Side-chain requirements for a minibinder to a RimI-like acetylase

A surface that mixes charged, aromatic and aliphatic groups poses a double problem: a binder must cover the nonpolar ones without leaving the polar ones buried and unpaired. Here that surface belongs to the ribosomal protein S18 acetylase RimI-like enzyme from Halomonas.

Target sequence: MLSLSPARESDRDWAAALVRTNMREAYECHGLDWHPEAFEADWAAGENHLLWCEGACVGYLRLHYGEGIGYLQDLQIVAGRRDVGLGARALEAAKARARERRLEALRLKVFADSVAVRFYRRHGFVTLLDEPPLIGMECRLAAAG

Starting 63-residue minibinder: MKKRIVTSYEIQIYPDYIKIILFFKDGTKKEYRKVKNEFFKLNKYIEAQLLYNKVSKDYEIEK

The predicted pose of the binder on its target:
């Protein structure tokens, strides 16, 4: 079973390394540098969670909230575990967290050339904004349905 | 060649827009602005880097 726990300050460097590693190729393809200060600012402003499966930490996610909307700013699974459905379970956990907070929708940005676009589309996200090289996607969170 | 050479840039973040200032080898500068889109809570440095990448394509970049 996948579960969330609040990330602590002592987890920050591990989370940063995971995000940097997972996003390295995408950043390189799009001319982006890794800026530790940017990650630190997002960490400080966000709701940070570790993801656990059977006693092992398998990932990290970060949420931000505003005006009834949840923003999934980061969702990362350790290498070698993405193909066993942990990404889908992590995304459902993020949705459950957003529902606990009574949010109307969950939003994200993703590089338009990422394989993750198909993953999000399969899980109820629709594209609402095309801002190359990114697209913005949204999943409405029905309260009754 | 008519392309100016960019030697550095600066990011300035305001409540409702981001400004990029390009500094050129000839001592001149140029400003670009983008209205922030709060639909997505993108990290401000990433958003600014994307703007820089877009506008800097018109110029040569000093290695």
């Amino acid at each position: 079973m996948l579960s969330l726990s609040p990330a602590r300050e002592s987890d920050r460097d591990w989370a940063a390394a995971l995000v940097r590693t997972n996003m390295r190729e995408a950043y390189e393809c799009h001319g982006l540098d890794w800026h530790p200060e940017a990650f630190e600012a997002d960490w400080a402003a966000g709701e940070n969670h570790l993801l656990w499966c059977e006693g092992a930490c398998v990932g990290y996610l970060r949420l931000h909230y505003g005006e009834g909307i949840g923003y999934l700013q980061d969702l990362q699974i350790v290498a070698g575990r993405r193909d066993v459905g942990l990404g889908a379970r992590a995304l459902e956990a993020a949705k459950a967290r957003a529902r606990e907070r009574r949010l109307e929708a969950l939003r994200l940005k993703v590089f338009a050339d990422s394989v993750a676009v198909r993953f999000y589309r399969r899980h109820g996200f629709v594209t609402l904004l095309d801002e190359p090289p990114l697209i913005g996607m949204e999943c409405r969170l029905a309260a009754a349905g | 060649m008519k392309k100016r050479i960019v030697t550095s840039y600066e990011i300035q973040i305001y409540p409702d827009y981001i400004k990029i200032i390009l500094f050129f080898k000839d001592g001149t500068k140029k400003e670009y602005r983008k209205v922030k889109n709060e639909f997505f809570k993108l990290n401000k440095y990433i958003e600014a880097q994307l703007l820089y990448n877009k506008v800097s394509k018109d110029y040569e970049i000093e290695k």

All structures are predicted, and the binding outcomes are computed from their interfaces rather than measured. Each trial mutates the template, the best design so far, and is compared with it. Residues belong to the binder unless identified as the target's.

Trial 1 combines F39D in a loop with Q49L in the helix. The starting design has no reliable docked position, so neither original residue has assignable contacts. The variant seems, by prediction, to bind less strongly than the template. It cannot be placed reliably either, so contacts offer no explanation.

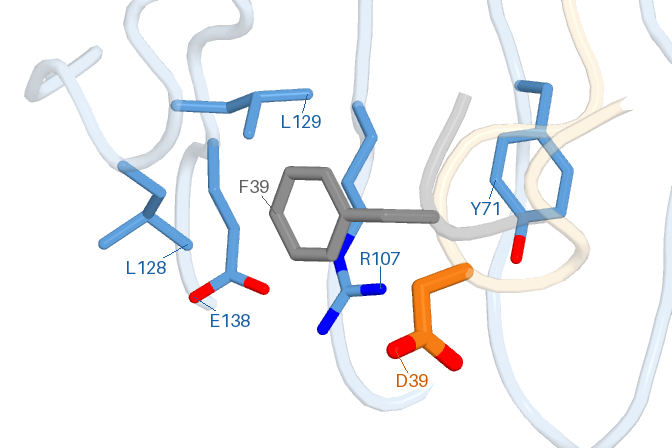
F39D near target Y71, R107, L128, L129 and E138, with the old side chain gray, the new one orange and target residues blue. Here and below, any dashes link polar atoms that lie close in one sampled model; the text goes by what most predictions agree on, which may be fewer bonds.

Trial 2 makes E47T in the helix, where the glutamate's contacts are likewise unknown. With E47T, predicted binding improves greatly, and the variant becomes the template. The binder now has a defined placement, with T47 hydrogen-bonded to target K109. Glutamate could in principle pair with that lysine, so the advantage probably lies in the fit of a short, neutral side chain.

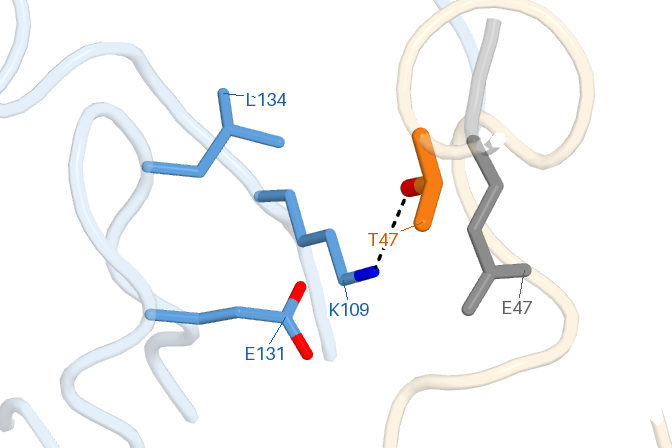
E47T near target K109, E131 and L134.

Trial 3 pairs N37L with Y45R. Loop residue N37 hydrogen-bonds to target E131, and helix residue Y45 rests on target A38. Against the template, the variant's computed binding is judged far worse. No dependable complex emerges. Leucine cannot form the side-chain hydrogen bond, and arginine brings charge to a nonpolar contact; either could be responsible.

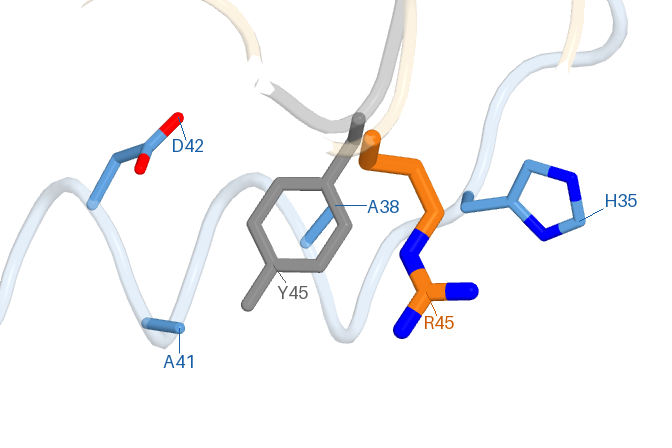
Y45R near target H35 and A38.

Trial 4 makes L42Y. This loop leucine lies against target Y71, Q73, R107, L108 and K109, with a backbone hydrogen bond to the last. L42Y is predicted to render the binder less potent. Tyrosine retains only target Y71 and Q73. F39 gains a backbone bond to target K109, while K41 loses its own to target Q73, suggesting that the ring displaces the loop.

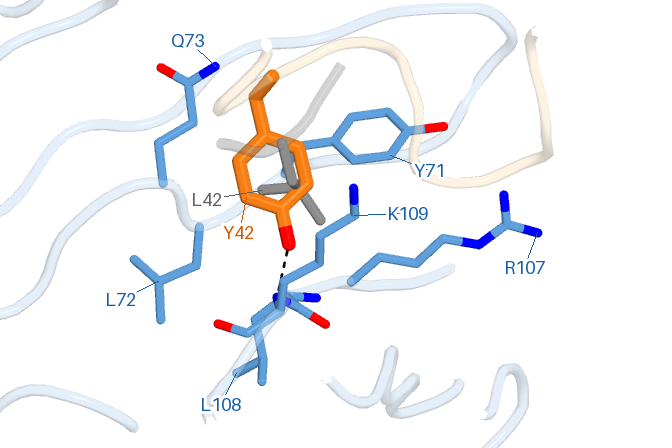
L42Y near target Y71, Q73, R107, L108 and K109.

Trial 5 combines N37K, at the partner of target E131, with I46F, at a helix residue touching target Y27 and L32. Compared with the template, the variant shows a large loss of predicted affinity. Its placement becomes uncertain. The phenyl ring may crowd the helix contact, but this trial cannot separate the mutations.

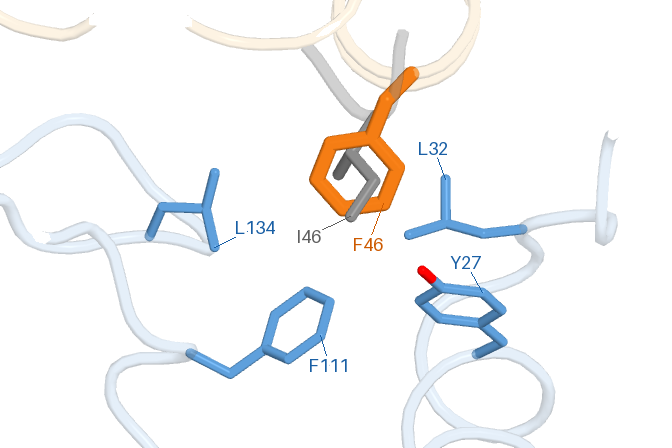
I46F near target Y27, L32, F111 and L134.

Trial 6 makes K41G in the loop, where lysine lies along target H64 and Y71 and forms a backbone hydrogen bond to target Q73. After K41G, the binder is expected to bind more loosely. The backbone bond survives, but both packing contacts disappear. Their loss, perhaps with glycine's added flexibility, is the likely cost.

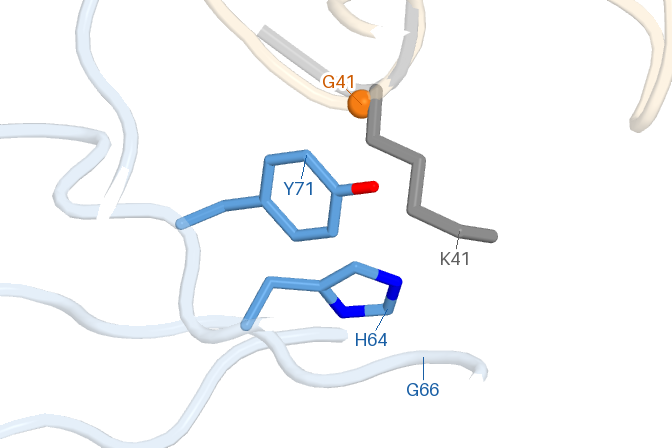
K41G near target H64, G66 and Y71.

Trial 7 pairs K34R with F39I. K34, on the third strand, forms a salt bridge with target E131, while F39 nestles among target R107, K109, L128, L129, G136 and M137. The modelled variant appears to bind far less strongly, and it lacks a credible docked position. Because arginine preserves the charge, losing the broad aromatic ring is the likelier cause, though neither mutation is tested alone.

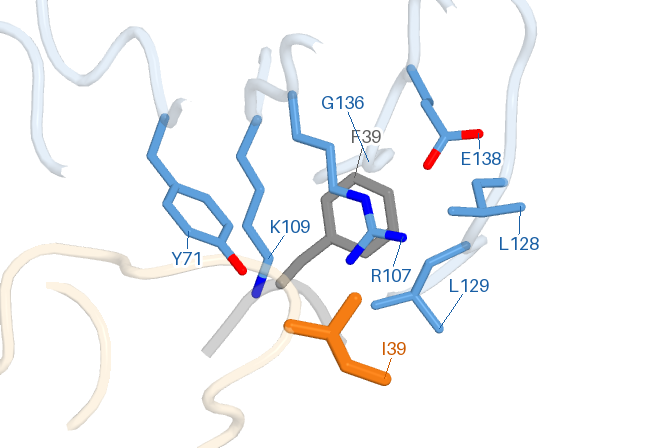
F39I near target R107, K109, L128, L129 and G136.

Trial 8 combines K41Y and N53L. K41 touches target H64 and Y71, and helix residue N53 hydrogen-bonds to the backbone of target G31. With this pair, predicted binding improves, and both mutations enter the template. Y41 keeps the lysine's partners and backbone bond, while L53 rests against target G31. Tyrosine may cover the target's rings better than a flexible lysine does, but the credit cannot be divided.

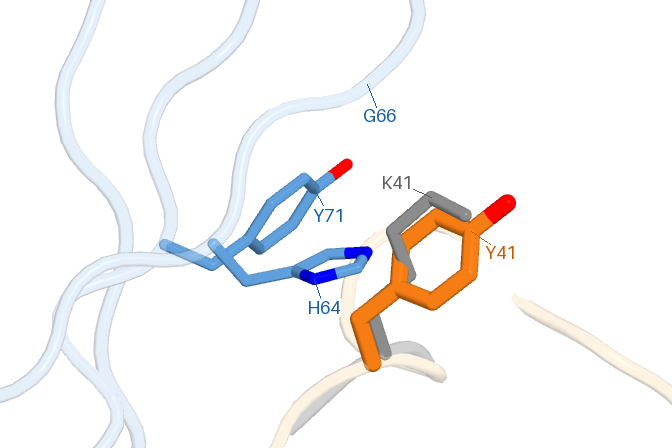
K41Y near target H64, G66 and Y71.

Trial 9 makes E38R and L50E. Loop residue E38 has a backbone hydrogen bond to target R107, and helix residue L50 contacts target L32, P133 and L134. Computed binding is judged far worse than the template's, with no trustworthy complex. A carboxylate in that nonpolar patch is probably costly, and arginine may also repel target R107.

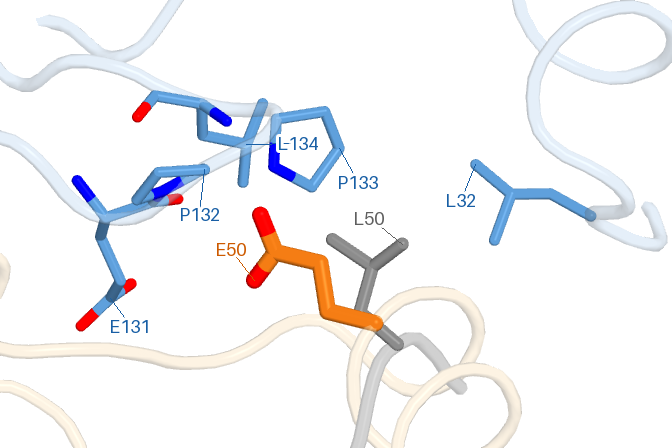
L50E, overlaid on the earlier design's pose, near target L32, P133 and L134.

Trial 10 combines L42F, facing the target strands around Q73 and L108, with I46F, facing target Y27 and L32. The pair renders the binder far less potent in the prediction. No reliable placement remains. Both positions stay hydrophobic, which points to excess bulk or unsuitable shape at one or both.

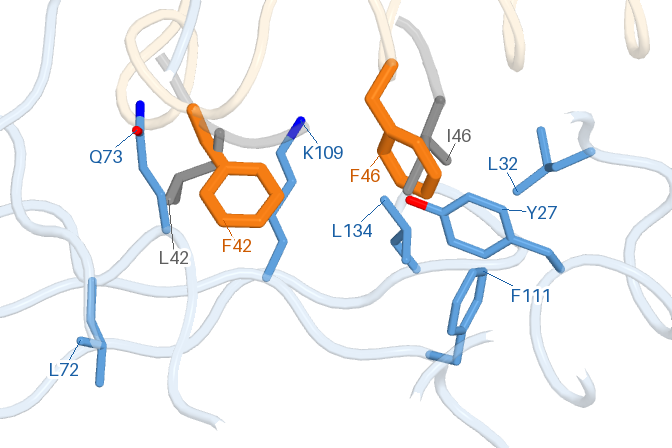
L42F and I46F near target Y27, L32, Q73, K109 and F111.

Trial 11 makes N37K alone, replacing the amide that hydrogen-bonds to target E131. Relative to the template, the variant shows a large loss of predicted affinity and cannot be docked with confidence. Lysine ought to attract glutamate, so length or loop geometry probably matters more than charge here. This mutation could account for trial 5 without any harm from I46F.

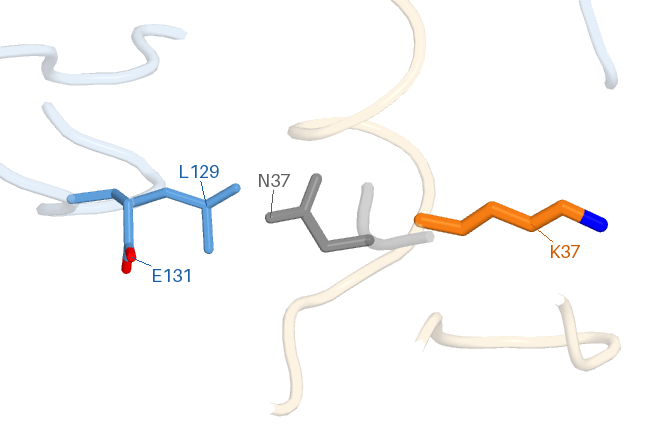
N37K near target L129 and E131.

Trial 12 pairs L42F, again against the target strands, with Q49N. Q49 touches target L32 and D33 and hydrogen-bonds to the latter's backbone. After these mutations, the binder is expected to bind far more loosely. Its position is unresolved. Crowding at 42 and shortened reach at 49 are both plausible causes.

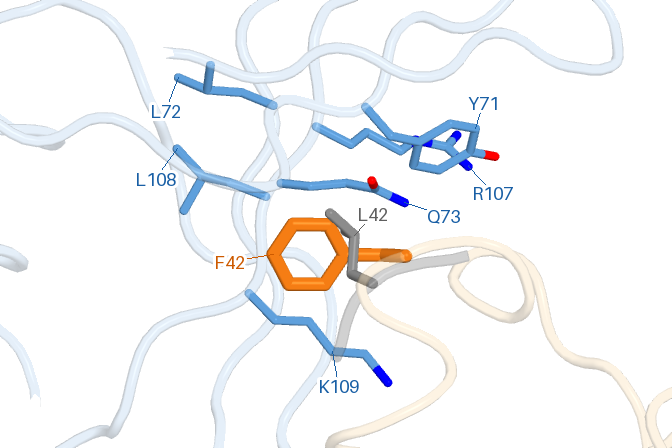
L42F near target Y71, Q73, R107, L108 and K109.

Trial 13 combines N37D and L53Q, at residues contacting target E131 and G31, respectively. The variant is predicted to bind about as strongly as the template, which is retained. D37 sits near the like charge of target E131, and Q53 hydrogen-bonds to the backbones of target H30 and G31. K34 loses its packing against target E131, while the L42 backbone bond and N43 packing to target K109 also disappear. The new bonds may offset these losses, and aspartate preserves asparagine's shape.

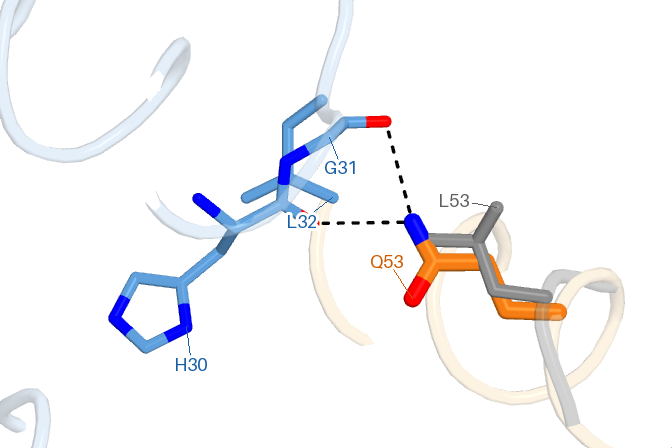
L53Q near target H30, G31 and L32.

Trial 14 makes N43D and Q49N. Loop residue N43 leans on target K109, and Q49 reaches target L32 and D33. With this pair, predicted binding weakens sharply. D43 only grazes target Q73 and K109, while N49 keeps target L32 but hydrogen-bonds to target H35 instead of D33. E38 gains a backbone bond to target Y71, but the bonds from N37 to target E131 and L42 to target K109 break. The shorter amide may shift the interface, although its effect is not isolated.

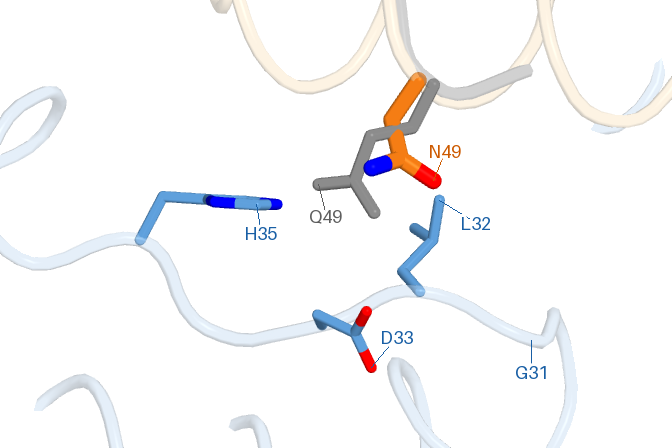
Q49N near target L32, D33 and H35.

Trial 15 combines E38Q and L42W, at residues with backbone bonds to target R107 and K109, respectively. The variant's computed binding is judged worse. Q38 adds a backbone bond to target Y71, W42 touches target L108, K109 and L134 without leucine's backbone bond, and F39 gains target L108. However, N43 loses its packing and T47 its hydrogen bond to target K109, and I46 leaves target L32. The large indole plausibly pushes its neighbors away.

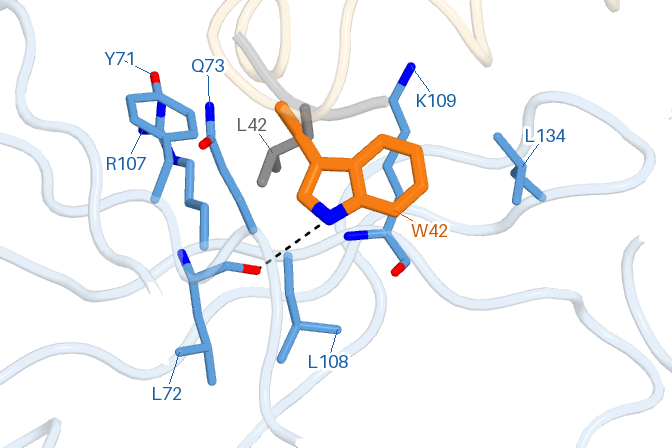
L42W near target Y71, Q73, L108, K109 and L134.

Trial 16 pairs L42A with N43D. L42 spans target Y71, Q73 and R107 through K109, and N43 also touches that lysine. The pair is predicted to render the binder more potent, and both mutations are kept. A42 contacts only target L108 and K109, while D43 lies against that lysine and takes over the backbone bond. F39 gains target E138, and I46 gains target F111. Alanine may allow closer seating and aspartate may complement the lysine's charge, but neither is tested alone.

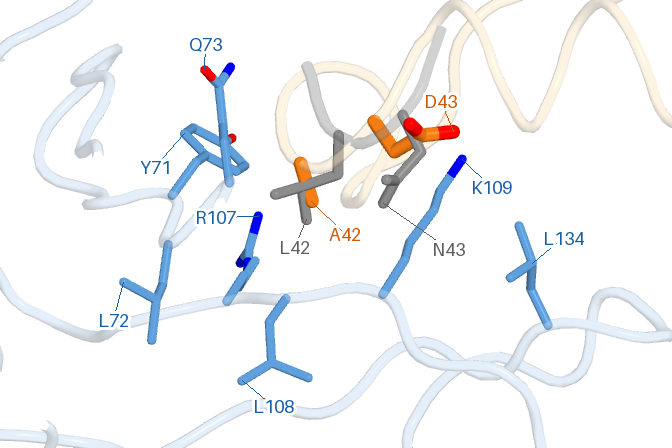
L42A and N43D near target Y71, Q73, L108 and K109.

The best design carries K41Y, L42A, N43D, E47T and N53L. It has a confidently modelled interface and far better predicted binding than the start.

Final sequence: MKKRIVTSYEIQIYPDYIKIILFFKDGTKKEYRKVKNEFFYADKYITAQLLYLKVSKDYEIEK

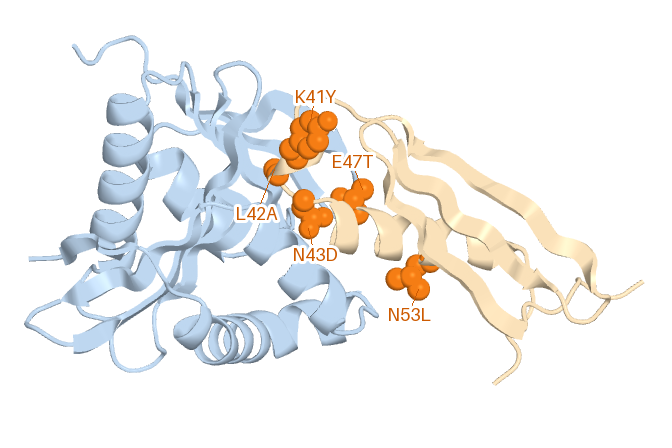
The final complex, with the target pale blue, the binder pale orange and side chains that differ from the start as orange spheres.

The predictions favor a loop fitted closely to the target's strands, with backbone hydrogen bonds from positions 38, 41 and 43, beside a helix whose Y45, I46 and L50 cover nonpolar surface. Threonine at 47, bonded to target K109, provides the clearest single gain. The favored loop has phenylalanine at 39, a side chain at 41 large enough to cover target H64 and Y71, and alanine at 42 together with aspartate at 43. K34 and a short polar residue at 37 engage target E131, while Q49 reaches the backbone of target D33.

The predictions argue against glutamate at 47, lysine at 37, glycine at 41 and aromatic rings at 42. On the weaker evidence of paired mutations, they also discourage replacing F39, enlarging I46, shortening Q49, or introducing charge at 45 or 50.